A lone arginine stands at the edge of a largely helical, partly hydrophobic patch on an anti-sigma factor antagonist from Streptomyces. This patch was the site for a 117-residue nanobody. All structures and binding effects described here are computational predictions, not measurements.

Target sequence: MIQPRPLTVDHTSDRRGTLLTLCGELDYEATGCVQEALRHVRLSAGERLVLDLSAVTFCDSNGVTLLVGAHRTARAQDADLAVTGLLPPVAKVLRITGLDTVLAVYGTPEEAFADVP

Starting nanobody: QVQLQESGGGLVQAGGSLRLSCAASGSISSFMRVGWYRQAPGKQRELVAVILLDLINSADSVKGRFTISRDNAKNTVYLQMDSLRPEDTAVYYCNAFGFSPGGSDYWGQGTQVTVSS

Computed backbone of the complex, before any changes:
Amino acid sequence: MIQPRPLTVDHTSDRRGTLLTLCGELDYEATGCVQEALRHVRLSAGERLVLDLSAVTFCDSNGVTLLVGAHRTARAQDADLAVTGLLPPVAKVLRITGLDTVLAVYGTPEEAFADVP
Amino acid sequence: QVQLQESGGGLVQAGGSLRLSCAASGSISSFMRVGWYRQAPGKQRELVAVILLDLINSADSVKGRFTISRDNAKNTVYLQMDSLRPEDTAVYYCNAFGFSPGGSDYWGQGTQVTVSS
């Protein structure tokens, strides 16, 4: 018997930006948690916001909207957004929506931060 | 079932402008992604510009020259093409994607754009 699993977000500073590590499902119920985490993101121009999605098991249209919101948060601070560690169900959602043509996608956070210009 | 019909193509001199229109038979406000692709003779179809939710992305080759927009009240997507070059010669296709029901992907029949030197 599995309890509803609220999505969790852990914030980590890196010298090239900010890492948010997400665990759970990117759906309607994740909205408050993700939006709150994004409100605290501070980036310098040219830095990168990295979302580690390696523990994210589900993404629906609400999840896509949250990822677009994360992109806007980074762009508002003259930074960009990368996502990492996509599991197959989430990768499929990004592919069918075309979000993978807008966001930078990497295997790991280390790769995402290494590729910051 | 949504149908897309492109218009506004034609012959234009290099440096000139054209505006493509894509009329949808249903509401375009329900589509997660709307956009324009093009295919030159002997080449693969390539992305020109998309609107994904409120996020706009364009191919590097057209940035600063082409502007995508939509008018939800008219169920129409536009591509304003300025500073046209012979390399922009192609069939331009309108595309729309609805995440639900079932993630349907819709394409128009295409409109020819020819840019003479």
């Amino acid at each position: 018997m599995i309890q509803p699993r609220p999505l969790t977000v852990d914030h980590t500073s890196d010298r090239r930006g900010t890492l948010l590590t997400l665990c759970g499902e990117l759906d309607y119920e994740a909205t408050g948690c993700v939006q709150e985490a994004l409100r605290h993101v501070r980036l310098s121009a040219g830095e990168r916001l990295v979302l580690d999605l390696s523990a994210v098991t589900f993404c629906d249209s609400n999840g896509v909207t949250l990822l677009v919101g994360a992109h806007r948060t980074a762009r508002a601070q003259d930074a960009d957004l990368a996502v990492t560690g996509l599991l197959p169900p989430v990768a499929k959602v990004l592919r069918i929506t075309g979000l993978d043509t807008v966001l930078a996608v990497y295997g790991t956070p280390e790769e995402a931060f290494a590729d910051v210009p | 079932q949504v149908q897309l019909q492109e218009s506004g193509g034609g012959l234009v001199q290099a440096g000139g402008s054209l505006r493509l229109s894509c009329a949808a038979s249903g509401s375009i406000s329900s589509f997660m992604r709307v956009g324009w692709y093009r295919q030159a003779p002997g080449k693969q179809r390539e992305l020109v510009a998309v609107i994904l939710l409120d996020l706009i992305n364009s191919a590097d080759s057209v940035k600063g020259r082409f502007t995508i927009s939509r008018d939800n009240a008219k169920n129409t997507v536009y591509l304003q093409m300025d500073s046209l070059r012979p390399e922009d010669t192609a069939v331009y296709y309108c595309n729309a994607f609805g995440f639900s029901p079932g993630g349907s992907d819709y394409w128009g029949q295409g409109t020819q754009v020819t840019v003479s030197s």

Residues are numbered sequentially along each chain, not by an antibody scheme. Each step made substitutions in the parent, the best nanobody up to that point, and was compared with it.

The first step, D54->S, replaced a CDR2 aspartate that formed a salt bridge with that arginine, target R72. The change was predicted to be affinity-neutral and was not kept. Serine hydrogen-bonded to R72 instead, while binder L53 gained contact with target V64 and binder N57 lost its hydrogen bond to the target T101 backbone. The charge pair appeared dispensable.

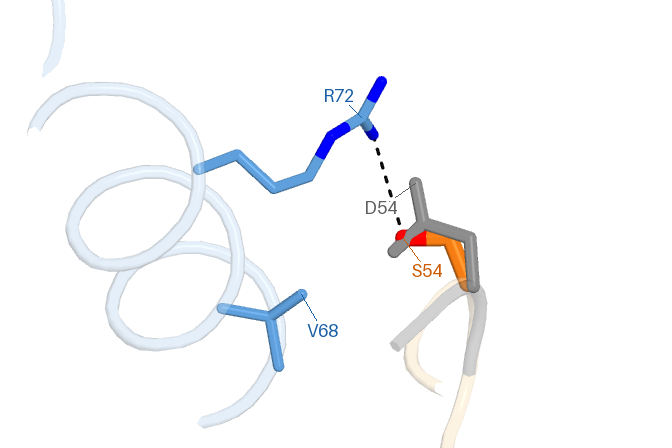
D54->S beside target V68 and R72, with the old side chain gray, the new one orange and target residues blue. Here and below, any dashes link polar atoms that lie close in one sampled model; only those that persist from model to model count as bonds in the text.

L55->V/F97->L shortened a CDR2 leucine lying against target V68, H71 and V102, and a CDR3 phenylalanine resting on target I96 and T97. The model suggested that the pair hindered recognition. No reliable pose emerged, though smaller side chains may have left both patches underfilled.

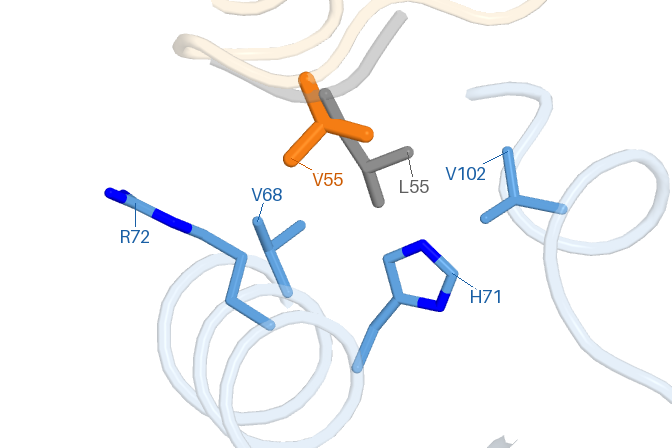
L55->V with target V68, H71, R72 and V102.

L55->I/F99->K altered the same leucine and a CDR3 ring that covered target S61 and T97. This variant was expected to bind less tightly than the parent. Its placement was uncertain, and the two effects could not be separated.

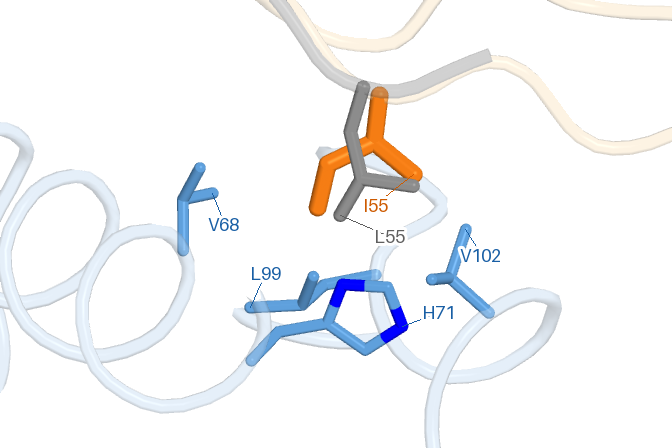
L55->I with target V68, H71, L99 and V102.

D54->S/F99->K removed the salt bridge to target R72 along with that ring. In simulations, the variant was predicted to bind less favorably and had no dependable pose. Since serine alone had been neutral, lysine was the likelier liability in this parent.

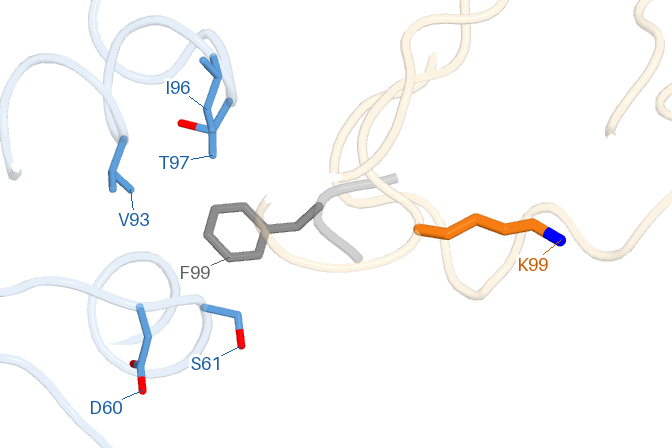
F99->K laid onto the earlier design's pose, near target S61, I96 and T97.

L52->N replaced a CDR2 leucine that touched target L99. It was predicted to reduce affinity. The complex could not be modelled with confidence, but a polar amide is plausibly a poor partner for a leucine side chain.

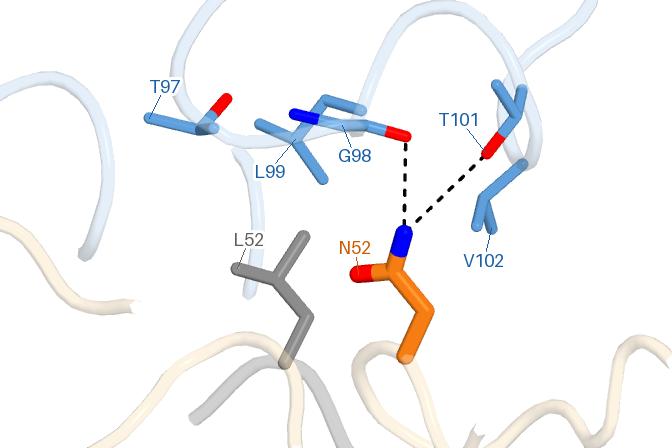
L52->N with target T97, G98, L99 and V102.

N57->R/F99->Y exchanged a CDR2 asparagine, which bonded to the target T101 backbone and touched V102, and added a hydroxyl to the ring over target S61 and T97. The model indicated poorer recognition. With no trustworthy pose, neither substitution could be singled out.

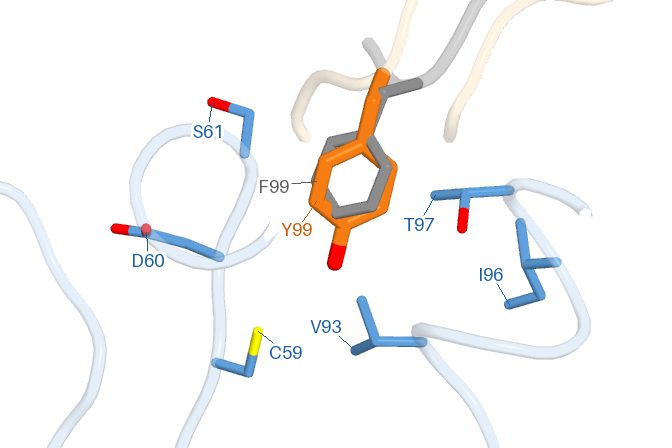
F99->Y with target D60, S61, I96 and T97.

F97->L was then tried alone, at the ring against target I96 and T97. The variant was expected to bind less tightly. No convincing pose was found; perhaps leucine covered too little of that surface in this version of CDR3.

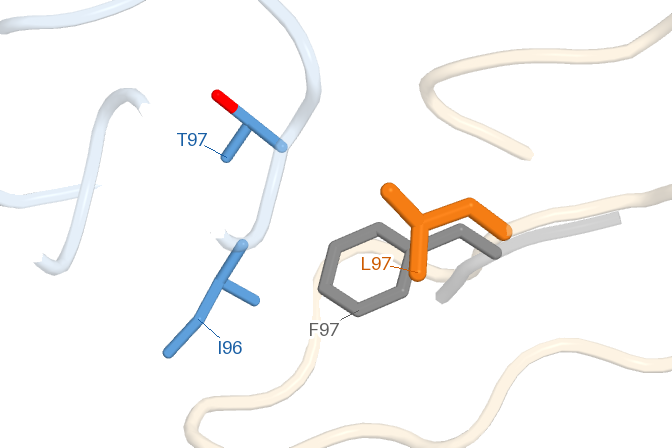
F97->L with target I96 and T97.

L55->I/N57->K changed the leucine on target V68, H71 and V102 and the asparagine bonded to the target T101 backbone. The variant was computed to bind more favorably, and it became the parent. Isoleucine kept the leucine's partners, lysine kept the backbone bond while also lying against T101, and binder L53 reached target V64. A closer CDR2 fit was a possible reason, though this step could credit neither substitution alone.

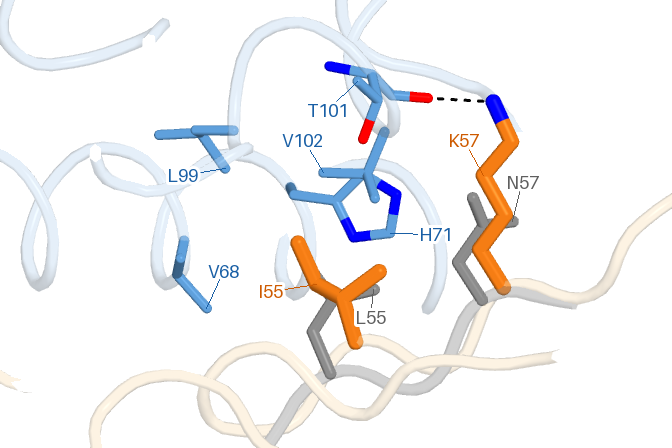
L55->I/N57->K with target V68, H71, T101 and V102.

D54->R/F99->Y reversed the charge facing target R72 and modified the ring that now touched target S61, I96 and T97. The pair was predicted to reduce affinity sharply. No reliable pose remained. Repulsion between arginines and the cost of burying a hydroxyl were both possible causes.

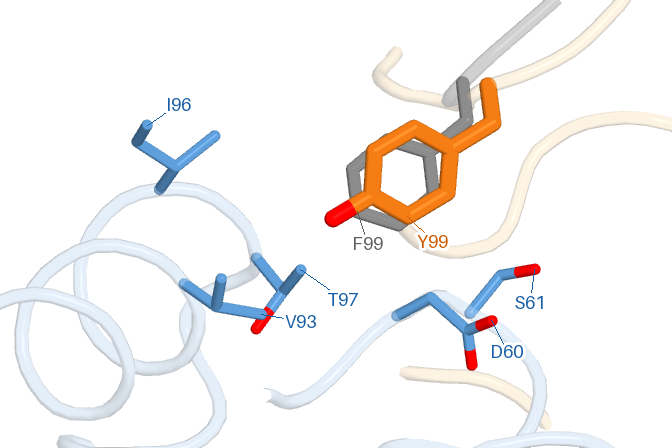
F99->Y with target S61, V93, I96 and T97.

L52->N/F99->H put polar groups in place of the leucine on target G98 and L99 and the ring on target S61, I96 and T97. The model suggested that recognition was severely hindered. The pose was again unresolved, but the result agreed with the earlier one for asparagine at binder position 52.

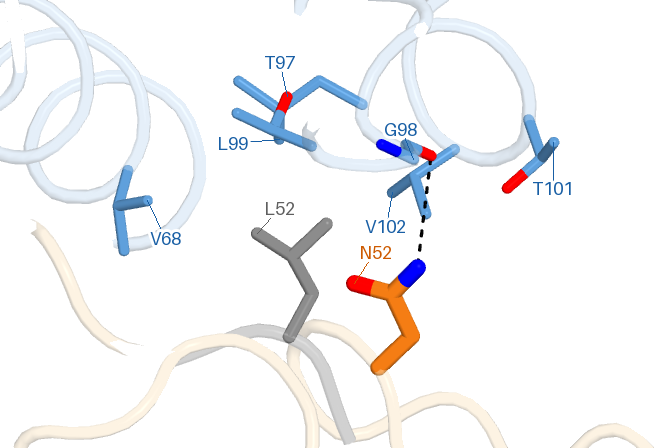
L52->N with target V68, G98, L99 and V102.

F99->L made that same ring aliphatic. The variant was expected to bind more tightly than the parent and was carried forward. Leucine touched target S61, I96 and T97 just as phenylalanine had, so the contacts did not explain the gain. A smaller side chain may simply have fitted more easily.

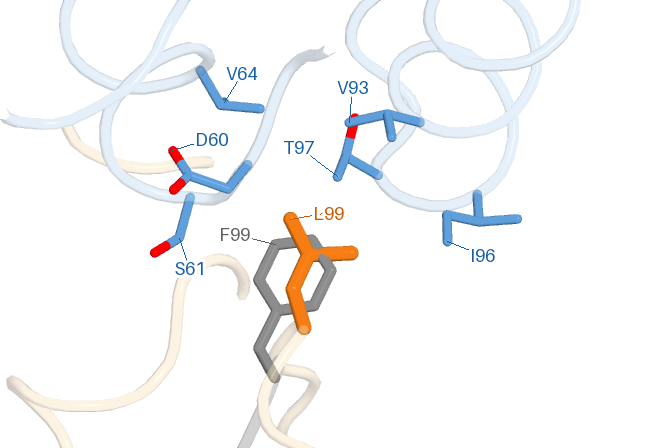
F99->L with target S61, V64, I96 and T97.

F97->L/G103->F trimmed the ring on target I96 and T97 and added one at a CDR3 glycine that had made no steady contact. In simulations, the variant was predicted to bind more favorably, and both substitutions were kept. Binder L97 retained its partners, and F103 covered target V93, I96 and T97. Binder L99 withdrew from target I96 and T97, while binder S100 met target D60 and hydrogen-bonded with S61. Because F97->L alone had been unfavorable in an earlier parent, the new ring probably compensated for it, although G103->F was never tested separately.

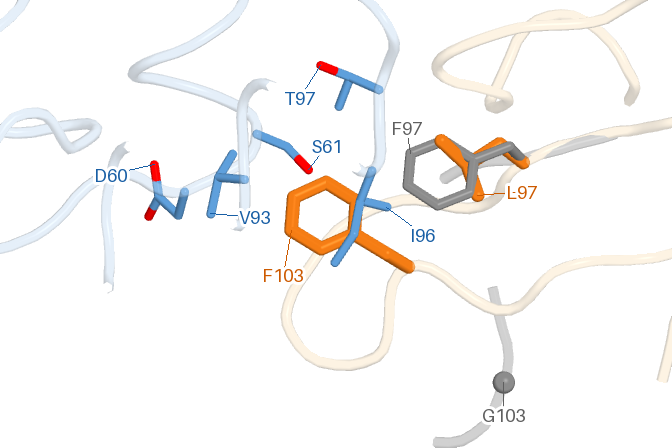
F97->L/G103->F near target S61, V93, I96 and T97, with the old binder laid onto the new pose.

K57->N reverted a lysine that by now only rested against target T101. The change was predicted to be affinity-neutral, and lysine stayed. Asparagine hydrogen-bonded to T101 and touched target V102. The positive charge thus seemed unnecessary, hinting that I55 had mattered more in the earlier pair.

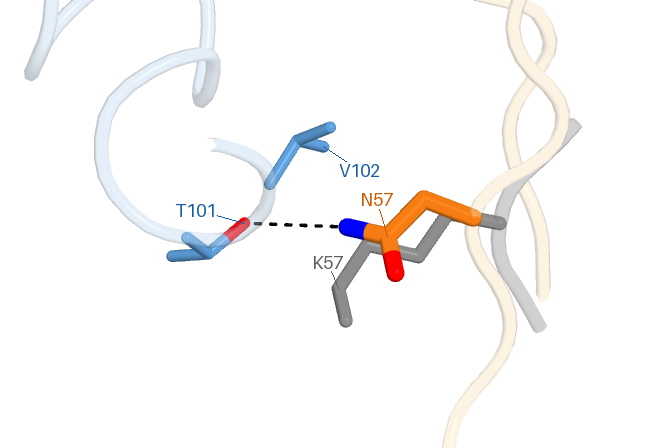
K57->N with target T101 and V102.

K57->R/L97->F enlarged that lysine and restored the ring against target I96 and T97. The model indicated hindered recognition. Arginine bonded to the target T101 backbone, but the pose shifted: F97 touched only T97, binder R33 lost its bond to the target I96 backbone, and binder M32 and L52 changed partners. Rings at both binder positions 97 and 103 may have crowded each other, though arginine could also have contributed.

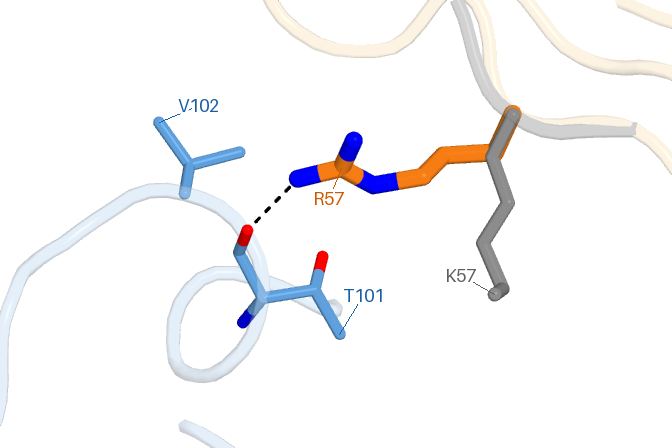
K57->R near target T101 and V102, with the old binder laid onto the new pose.

D54->S/L99->K removed the salt bridge to target R72 and replaced a leucine that now touched only target S61. The variant was expected to bind more tightly and became the parent. Serine merely grazed target V68 and R72, lysine stayed against S61, and binder L52 gained target T97. The same two residues had fared worse in the starting nanobody. With F103 now covering the hydrophobic surface, position 99 could probably accommodate a charge, although the contacts gave no clear cause for the gain.

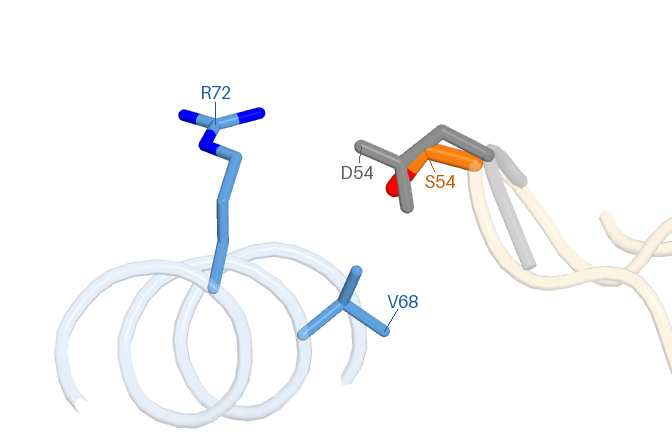
D54->S with target V68 and R72.

S54->D/S100->L restored the aspartate near target R72 and replaced the serine that touched target D60 and hydrogen-bonded with S61. The variant was computed to bind less favorably than the parent. The salt bridge returned and binder F103 reached S61, but L100 only brushed that residue, and binder M32 and L52 lost target T97. Losing the serine's hydrogen bonds was the likelier cause.

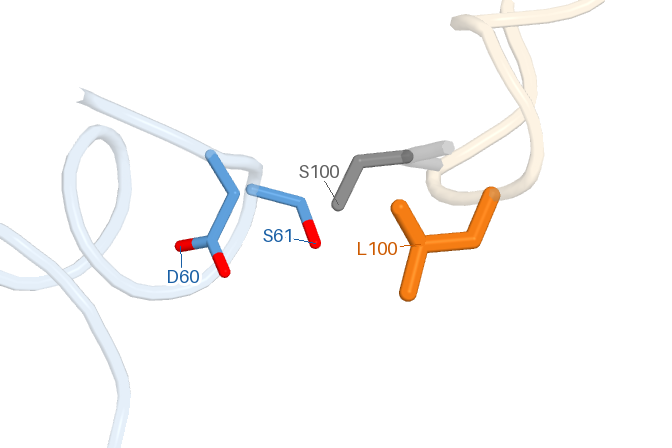
S100->L with target D60 and S61.

L53->A/K57->R truncated a CDR2 leucine spanning target V64, T65 and V68 and exchanged the lysine on target T101. The pair was predicted to reduce affinity. Alanine reached only V68, while arginine bonded to T101 and touched target V102. Lost helix coverage was a plausible cause, but every variant containing R57 had fared worse, so arginine could not be excluded.

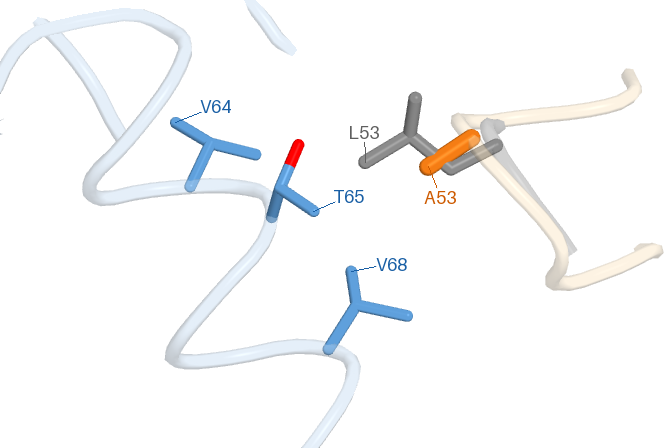
L53->A with target V64, T65 and V68.

M32->Q/F103->L replaced a CDR1 methionine on target S61, V64 and T97 and the ring on target V93, I96 and T97. The model suggested that recognition was greatly impaired. Glutamine hydrogen-bonded to S61, but leucine reached only I96, and both positions lost T97, as did binder L52. New polar bonds apparently could not repay the lost nonpolar packing.

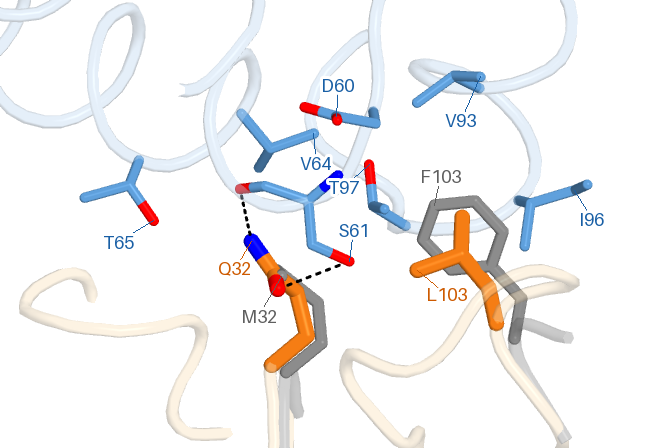
M32->Q/F103->L with target S61, V64, V93, I96 and T97.

The best design therefore carried D54->S/L55->I/N57->K/F97->L/F99->K/G103->F. It had a confidently modelled interface and was predicted to bind far better than the starting nanobody.

Final nanobody: QVQLQESGGGLVQAGGSLRLSCAASGSISSFMRVGWYRQAPGKQRELVAVILLSIIKSADSVKGRFTISRDNAKNTVYLQMDSLRPEDTAVYYCNALGKSPGFSDYWGQGTQVTVSS

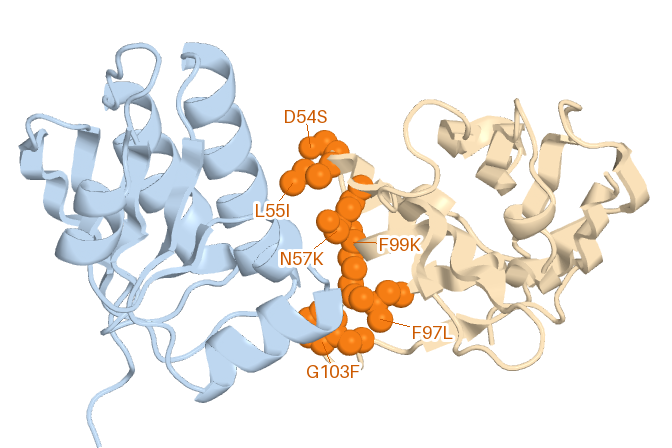
The final complex, with the target pale blue, the binder pale orange and side chains that differ from the start as orange spheres.

The predictions favored broad nonpolar coverage of this target. Binder M32 and L53 lay across the helix bearing target S61, V64, T65 and V68, binder L52 met target T97 and L99, and binder I55 sat against target V68, H71 and V102. Target V93, I96 and T97 were best served by a ring at binder position 103 with leucine at 97. The polar anchors were binder S100, bonded to target S61, and binder R33, bonded to the backbone of target I96 and T97, although R33 was never varied.

Binder position 57 accepted lysine or asparagine, and position 54 needed no salt bridge to target R72. Lysine at binder position 99 was favored only after CDR3 had been remodelled. The predictions argued against asparagine at binder position 52 and, on evidence from paired substitutions only, against arginine at 54 or 57, tyrosine or histidine at 99, glutamine at 32, leucine at 100, and smaller side chains at 53, 55 or 103.